The target was a DnaJ-like protein from Pseudomonadota, possibly just one domain of it. The binder, a nanobody, sat against a largely helical surface and the neighboring N-terminal stretch.

Target: MERMHTHYDNLKVARDAPPEVIRAAYKSLAHKYHPDRNQSNPDAARIMSLINIAYEELSDPVKRKLHDEWIRGQEKLQHMHPPEDVTSRIIPTVSQRM

Starting nanobody: QVQLAETGGGLVQPGGARTLSCAASESIFGLLSMGWYRQAPGKPRELVAEIFSFGFTNYGDSLKGRFTISRDNAANTVNLQMNNLAPEDTALYYCNAERIEDDRILHYWGQGTQVTVSS

Predicted structure:
């Protein structure tokens, strides 16, 4: 079954992570992707931005609940289609022109 | 190895509307984002719109609310509704997808579809 890419993935924590784990992950990743340490990585600034957004959403209990409900709804729709059919049979209508 | 294919380009009159669609060869469910960029002659490529897997959207500064991005996970497509088109919107429009891996963001690009707004 394909899993949705979520704020939890951006913080590299489990979806059931307790708030203290979320905070510790954020601090560790913010240090890792600090601009002073990443002058040679052109993606670091965007990754840091994603980490900040993920923490903002997951550190607030109301926002976290809404995110969890969003994930549940999106993945429920995926379960209504056979995972193998959706994943293995995606046929781009235009890419074959190449 | 995500392949992206744009459709919906063409010639349109000023004030008109057009919908661009981008189909992906793999499930878009696990991607960080999908979106649209454009490049007019003599200008750098610029963000038009992007939508993240978690539902957030981001739009280029110059669009003034005329464009709307949407994502159809069941159809495995991303769509850009463009309204009130003007000659300055003439550009090659590229579909983009991003996947985050370790310390890198992998970018996938379509070949582009031309939108030409005739004066």
């Amino acid at each position: 079954m394909e899993r949705m890419h979520t704020h939890y993935d951006n913080l590299k924590v489990a979806r059931d992570a307790p708030p203290e784990v979320i905070r510790a992950a954020y601090k560790s990743l913010a240090h890792k992707y600090h601009p002073d340490r990443n002058q040679s990585n052109p993606d670091a600034a965007r990754i840091m931005s994603l980490i900040n957004i993920a923490y903002e959403e997951l550190s607030d209990p109301v926002k976290r609940k809404l995110h969890d409900e969003w994930i549940r709804g999106q993945e429920k729709l995926q379960h209504m289609h056979p995972p193998e059919d959706v994943t293995s049979r995606i046929i781009p209508t235009v890419s074959q022109r190449m | 190895q995500v392949q992206l294919a744009e459709t919906g380009g063409g010639l349109v009159q000023p004030g008109g509307a057009r919908t661009l669609s981008c189909a992906a060869s793999e499930s878009i469910f696990g991607l960080l984002s999908m979106g649209w960029y454009r490049q007019a002659p003599g200008k750098p490529r610029e963000l038009v719109a992007e939508i993240f897997s978690f539902g957030f959207t981001n739009y280029g500064d110059s669009l003034k609310g005329r464009f709307t991005i949407s994502r159809d996970n069941a159809a495995n497509t991303v769509n850009l509704q463009m309204n009130n088109l003007a000659p300055e919107d003439t550009a090659l429009y590229y579909c983009n997808a991003e996947r985050i891996e370790d310390d890198r963001i992998l970018h996938y690009w379509g070949q582009g579809t031309q939108v030409t707004v005739s004066s």

Residues are numbered sequentially along each chain, not by an antibody scheme. Every structure and outcome here was computed, and none was tested experimentally. Each mutant was compared with the parent sequence, meaning the best design up to that point.

## Mutant 1: I105L

In the binder's CDR3, I105 lay against target D43, R46 and I47, with its backbone hydrogen-bonded to D43. Leucine was computed to be unfavorable. It kept those contacts, but the binder moved and its D103 lost a backbone hydrogen bond to target N41. Isoleucine's branching may position this loop better.

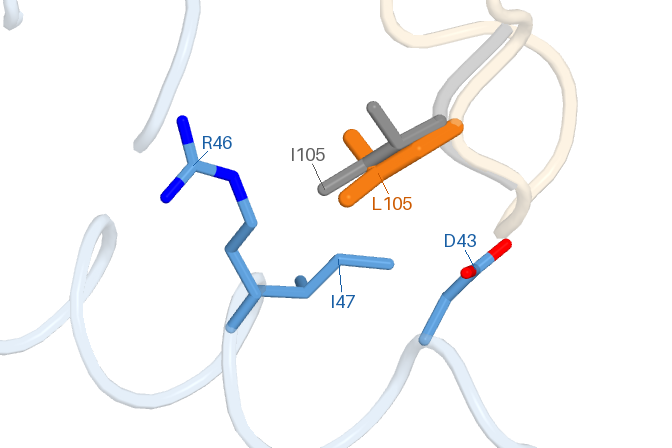
I105L beside target D43, R46 and I47, with the old side chain gray, the new one orange and target residues blue. Here and below, any dashes link polar atoms that lie close in one sampled model; the text goes by what most predictions agree on, which may be fewer bonds.

## Mutant 2: F52I

CDR2's F52 rested on target R46 and L50. Isoleucine was predicted to destabilize the complex severely, and no reliable binding arrangement emerged. A flat ring probably covers the arginine and leucine side chains in a way isoleucine cannot.

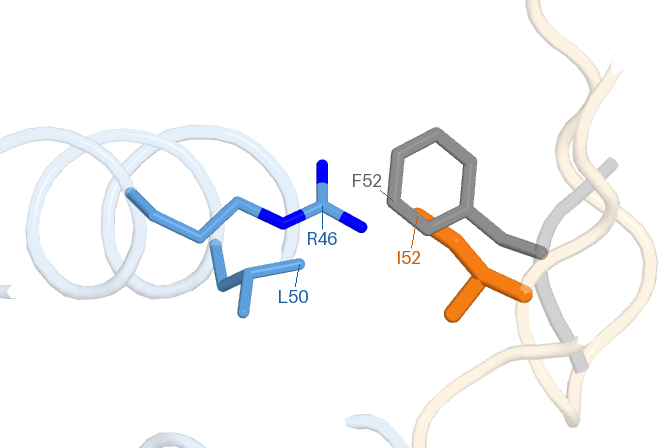
F52I with target R46 and L50.

## Mutant 3: L31Y

L31, in CDR1, only grazed target H5. With tyrosine, the modelled interaction got stronger, and this mutant became the parent sequence. Y31 also just brushed H5, but the binder resettled: its F29 reached target E2, and its S53 backbone hydrogen-bonded to target W70. The benefit therefore seemed indirect.

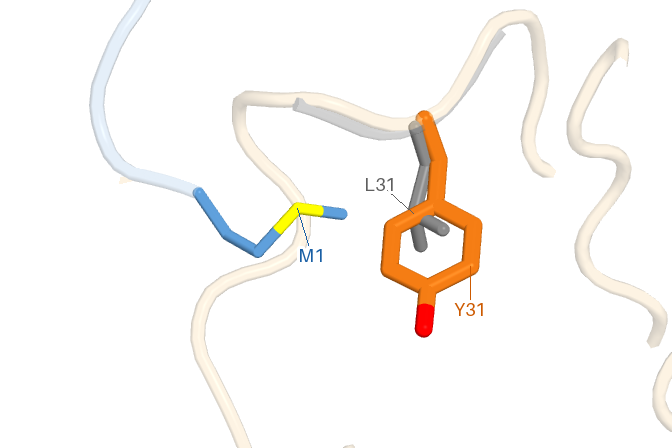
L31Y near target M1, with the old binder overlaid on the new pose.

## Mutant 4: F54I

F54 in CDR2 leaned on target H7. The calculation strongly disfavored isoleucine. I54 added contacts with target T6 and H67 and a backbone hydrogen bond to W70, but the binder shifted. Its F29 left target E2, F56 left target E57, and S53 lost its bond to W70. An aromatic ring may seat the binder better here.

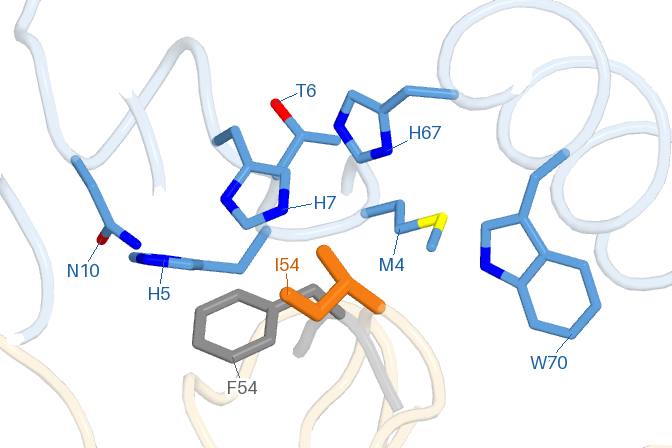
F54I amid target H5, T6, H7, H67 and W70.

## Mutant 5: R99G

R99 in CDR3 had no consistent partner on the target. Glycine was predicted to impair binding greatly. It had no partner either, so the contacts offered no explanation, though glycine's flexibility could have loosened the loop.

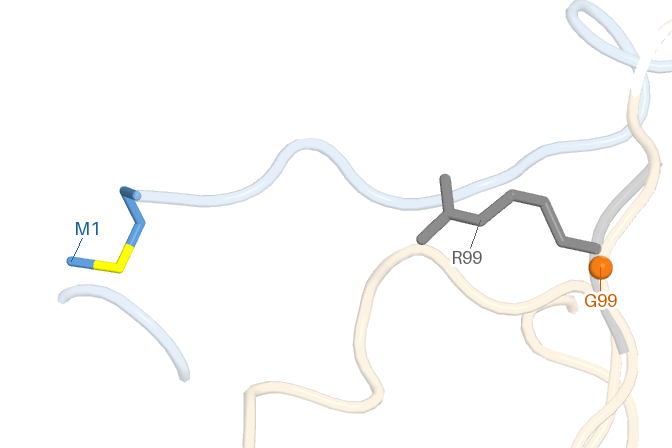
R99G near target M1.

## Mutant 6: F29W

CDR1's F29 touched target E2, R3, M4, Q74, E75 and Q78, and formed a backbone-to-backbone hydrogen bond with H5. Tryptophan left the modelled interaction about the same, so the parent sequence stayed. W29 retained M4, Q74, Q78 and the H5 bond, while binder R99 gained a salt bridge to target E2. The larger ring apparently offered no net advantage.

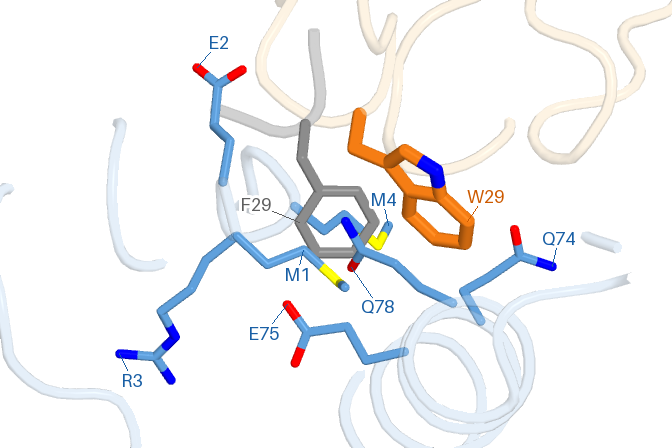
F29W among target E2, R3, M4, Q74, E75 and Q78.

## Mutant 7: I100N

I100 in CDR3 made only glancing contact with target N10 and L50. Asparagine was computed to be highly unfavorable. It touched target H5 and hydrogen-bonded to N10, but the binder moved, breaking the bonds from its F29 to H5 and its S53 to W70. A polar side chain may be poorly suited to this spot near L50.

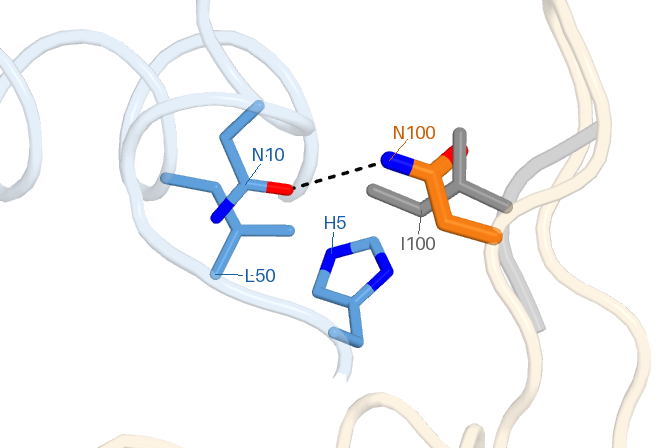
I100N with target H5, N10 and L50.

## Mutant 8: N58M

CDR2's N58 made no lasting contact with the target. The calculation disfavored methionine, which also found nothing to hold. The binder's placement changed, but the contacts did not reveal why.

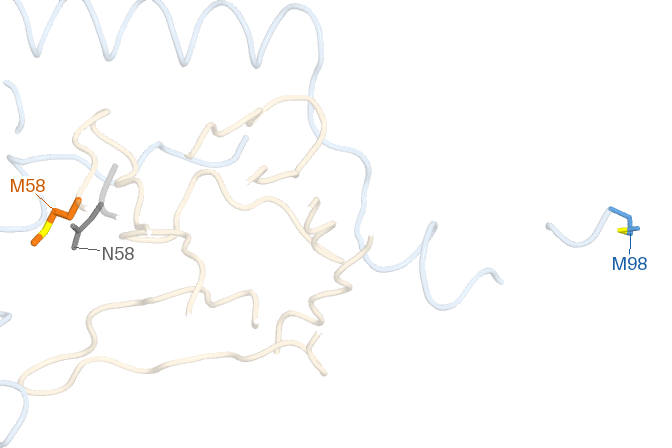
N58M near target M98.

## Mutant 9: F54Y

This edit added a hydroxyl to binder F54, the ring lying against target H7. It was predicted to stabilize the complex and was carried forward. Y54 touched target T6, H7 and H67 and hydrogen-bonded to N10. Tyrosine likely preserved the aromatic fit while offering the asparagine a polar partner.

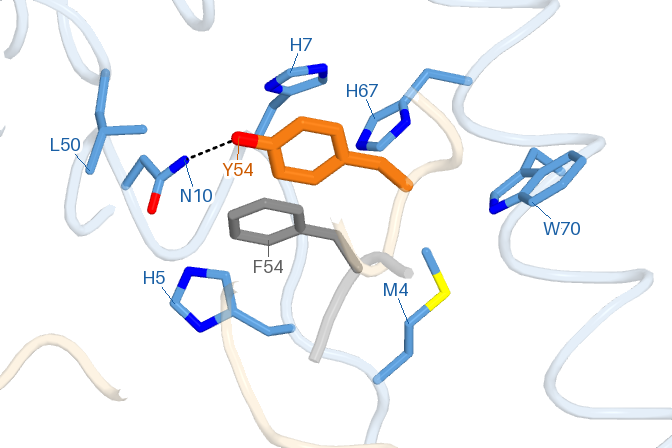
F54Y amid target H5, H7, N10, H67 and W70.

## Mutant 10: S33W

The small S33 in CDR1 sat just within reach of target R46. With tryptophan, the modelled interaction got much weaker, and the binder could not be placed with confidence. There was probably no room for so large a side chain.

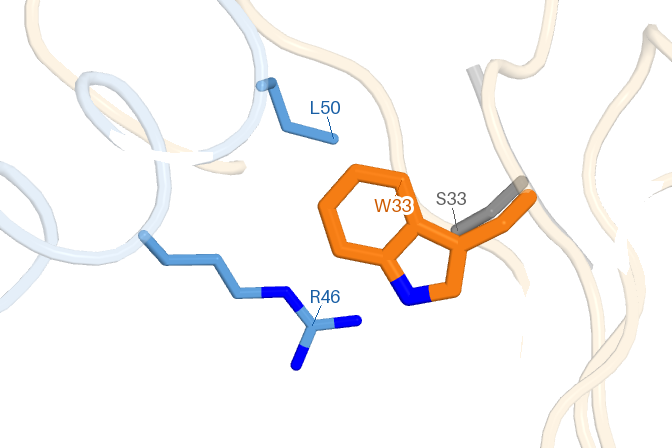
S33W with target R46 and L50.

## Mutant 11: I100N

Asparagine was tried again at binder position 100, now in a parent sequence where I100 rested on target L50. The edit was predicted to impair binding sharply, this time leaving no dependable model of the complex. Losing a hydrophobic partner for L50 was a plausible cause.

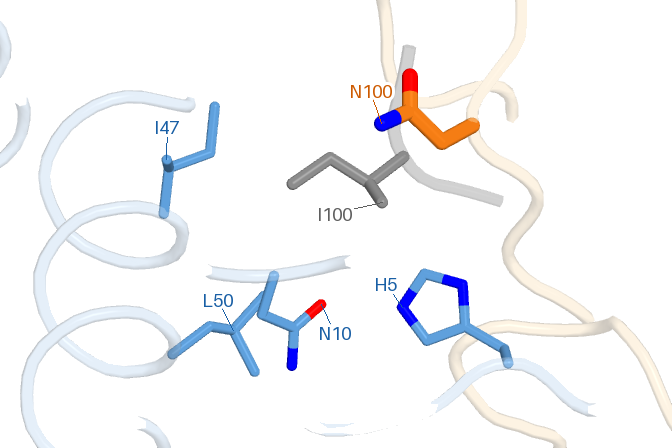
I100N overlaid on the earlier design's pose, with target H5, N10, I47 and L50.

## Mutant 12: F29R

Binder F29 still lay between the target's N-terminal residues and Q74, E75 and Q78. Arginine was computed to be roughly neutral and was not kept. R29 held only Q78 and the backbone bond to H5, and binder S53 lost its contacts with target M4 and W70. Much of the ring's packing thus seemed dispensable.

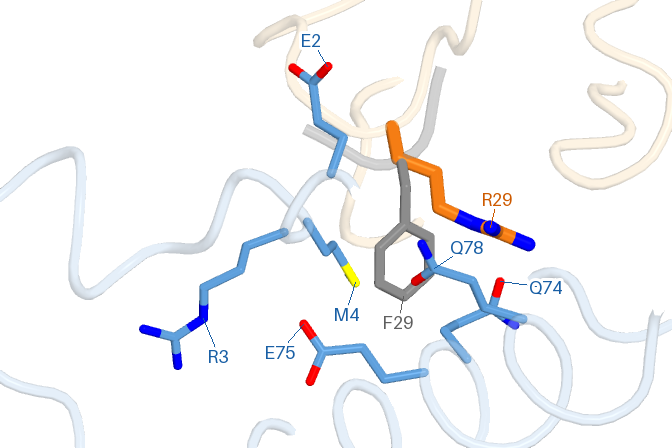
F29R among target E2, R3, M4, Q74, E75 and Q78.

## Mutant 13: I100L

This edit replaced binder I100, the neighbor of target L50, with its isomer. Predicted binding was essentially unchanged, and isoleucine stayed. L100 touched target H5, N10 and I47 instead. Set beside the asparagine mutants, this suggested that hydrophobic character mattered more than exact shape or partner.

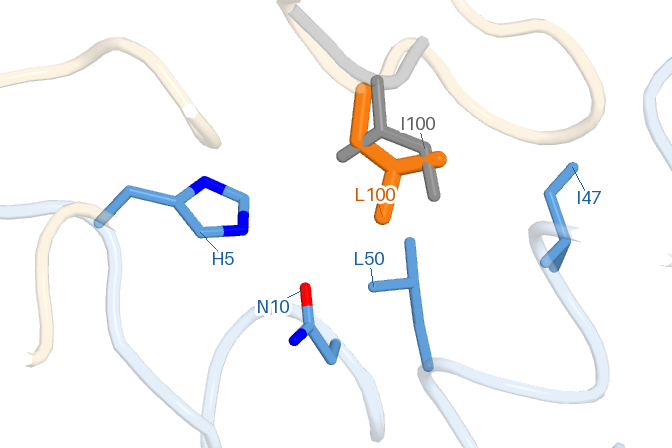
I100L with target H5, N10, I47 and L50.

## Mutant 14: E26R

E26 in CDR1 did not consistently touch the target. Reversing its charge made little difference to the calculation, and the edit was dropped. R26 also stayed clear, which probably explained the indifference.

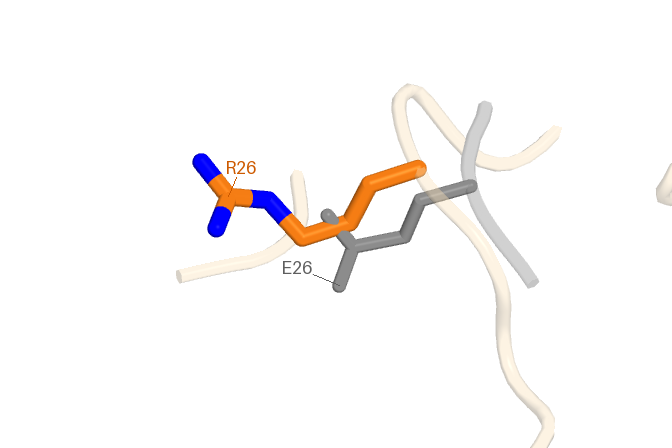
E26R, with no target residue close enough to draw.

## Mutant 15: G30H

The backbone of CDR1's G30 hydrogen-bonded to target E2. Histidine was predicted to destabilize the complex. It bonded to E2 through its side chain instead, and binder F56 gained contact with target H7, but binder S53 lost its bond to W70. Glycine may allow a loop shape that histidine strains.

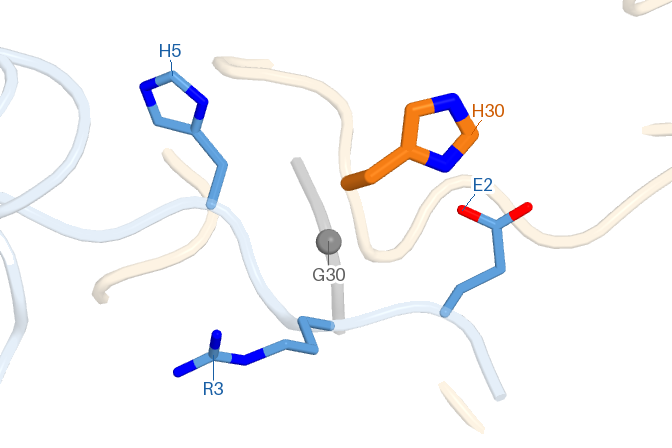
G30H beside target E2, R3 and H5.

## Mutant 16: F29Y

Tyrosine was next at binder F29, whose ring spanned target E2, R3, M4, Q74, E75 and Q78. The calculation favored this edit, and it joined the parent sequence. Y29 kept M4, Q74, Q78 and the backbone bond to H5, and added hydrogen bonds to the backbone of Q74 and Q78. Neither tryptophan nor arginine made those bonds, so the hydroxyl was the likely source of the gain.

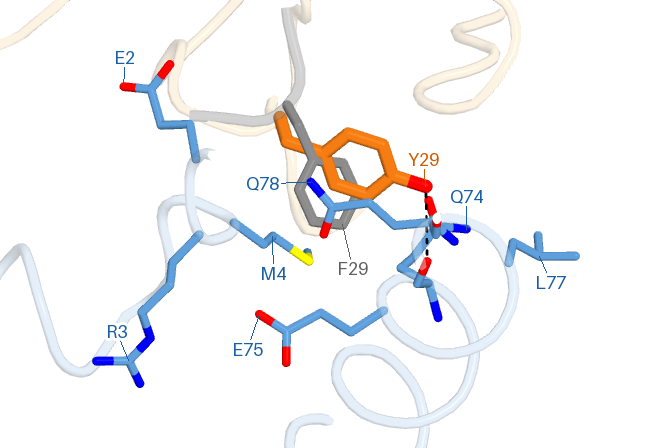
F29Y among target M4, Q74, E75, L77 and Q78.

## Mutant 17: Y54M

Binder Y54 nestled against target T6, H7 and H67 and hydrogen-bonded to N10. Methionine was computed to be very unfavorable. It touched target H5, T6, H7 and H67 but lost the N10 bond, while binder F56 left target E57 and binder I100 left target L50. Since phenylalanine had served without a hydroxyl and isoleucine had fared badly, the missing ring was probably the main cost.

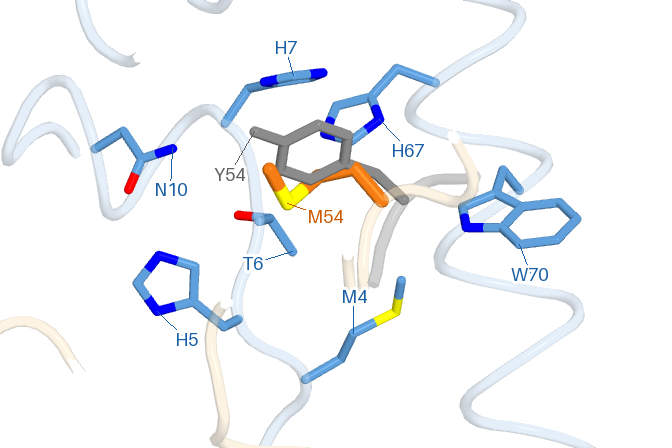
Y54M amid target H5, T6, H7, N10 and H67.

## The resulting design

The best design was mutant 16, carrying L31Y, F54Y and F29Y. It was predicted to bind far better than the starting nanobody, with a confidently modelled interface.

Final nanobody: QVQLAETGGGLVQPGGARTLSCAASESIYGYLSMGWYRQAPGKPRELVAEIFSYGFTNYGDSLKGRFTISRDNAANTVNLQMNNLAPEDTALYYCNAERIEDDRILHYWGQGTQVTVSS

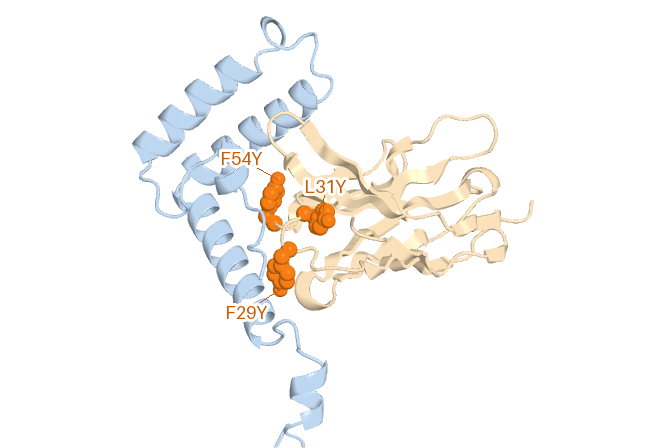
The final complex, with the target pale blue, the binder pale orange and the side chains that differ from the start as orange spheres.

## What this target wants

The predictions favored aromatic rings in CDR2: phenylalanine at binder position 52 over target L50, and tyrosine at 54, beside target H7 and bonded to N10. In CDR1, they favored tyrosine at 29, reaching the backbone of target Q74 and Q78, and at 31, apparently indirectly. In CDR3, they favored isoleucine or leucine at 100, and isoleucine at 105 against target D43, R46 and I47.

The final model also had salt bridges from binder E50 and E98 to target R46, from D103 to target K32, and from R99 to target E2. Binder S53 hydrogen-bonded to target H5 and W70, and F56 covered target I53 and E57. Of these binder residues, only R99 was ever edited.

The calculations argued against removing the ring at 52 or 54, or placing histidine at 30, tryptophan at 33, methionine at 58, glycine at 99 or asparagine at 100. Extra contacts at the edited residue did not guarantee better predicted binding, especially when contacts elsewhere were lost.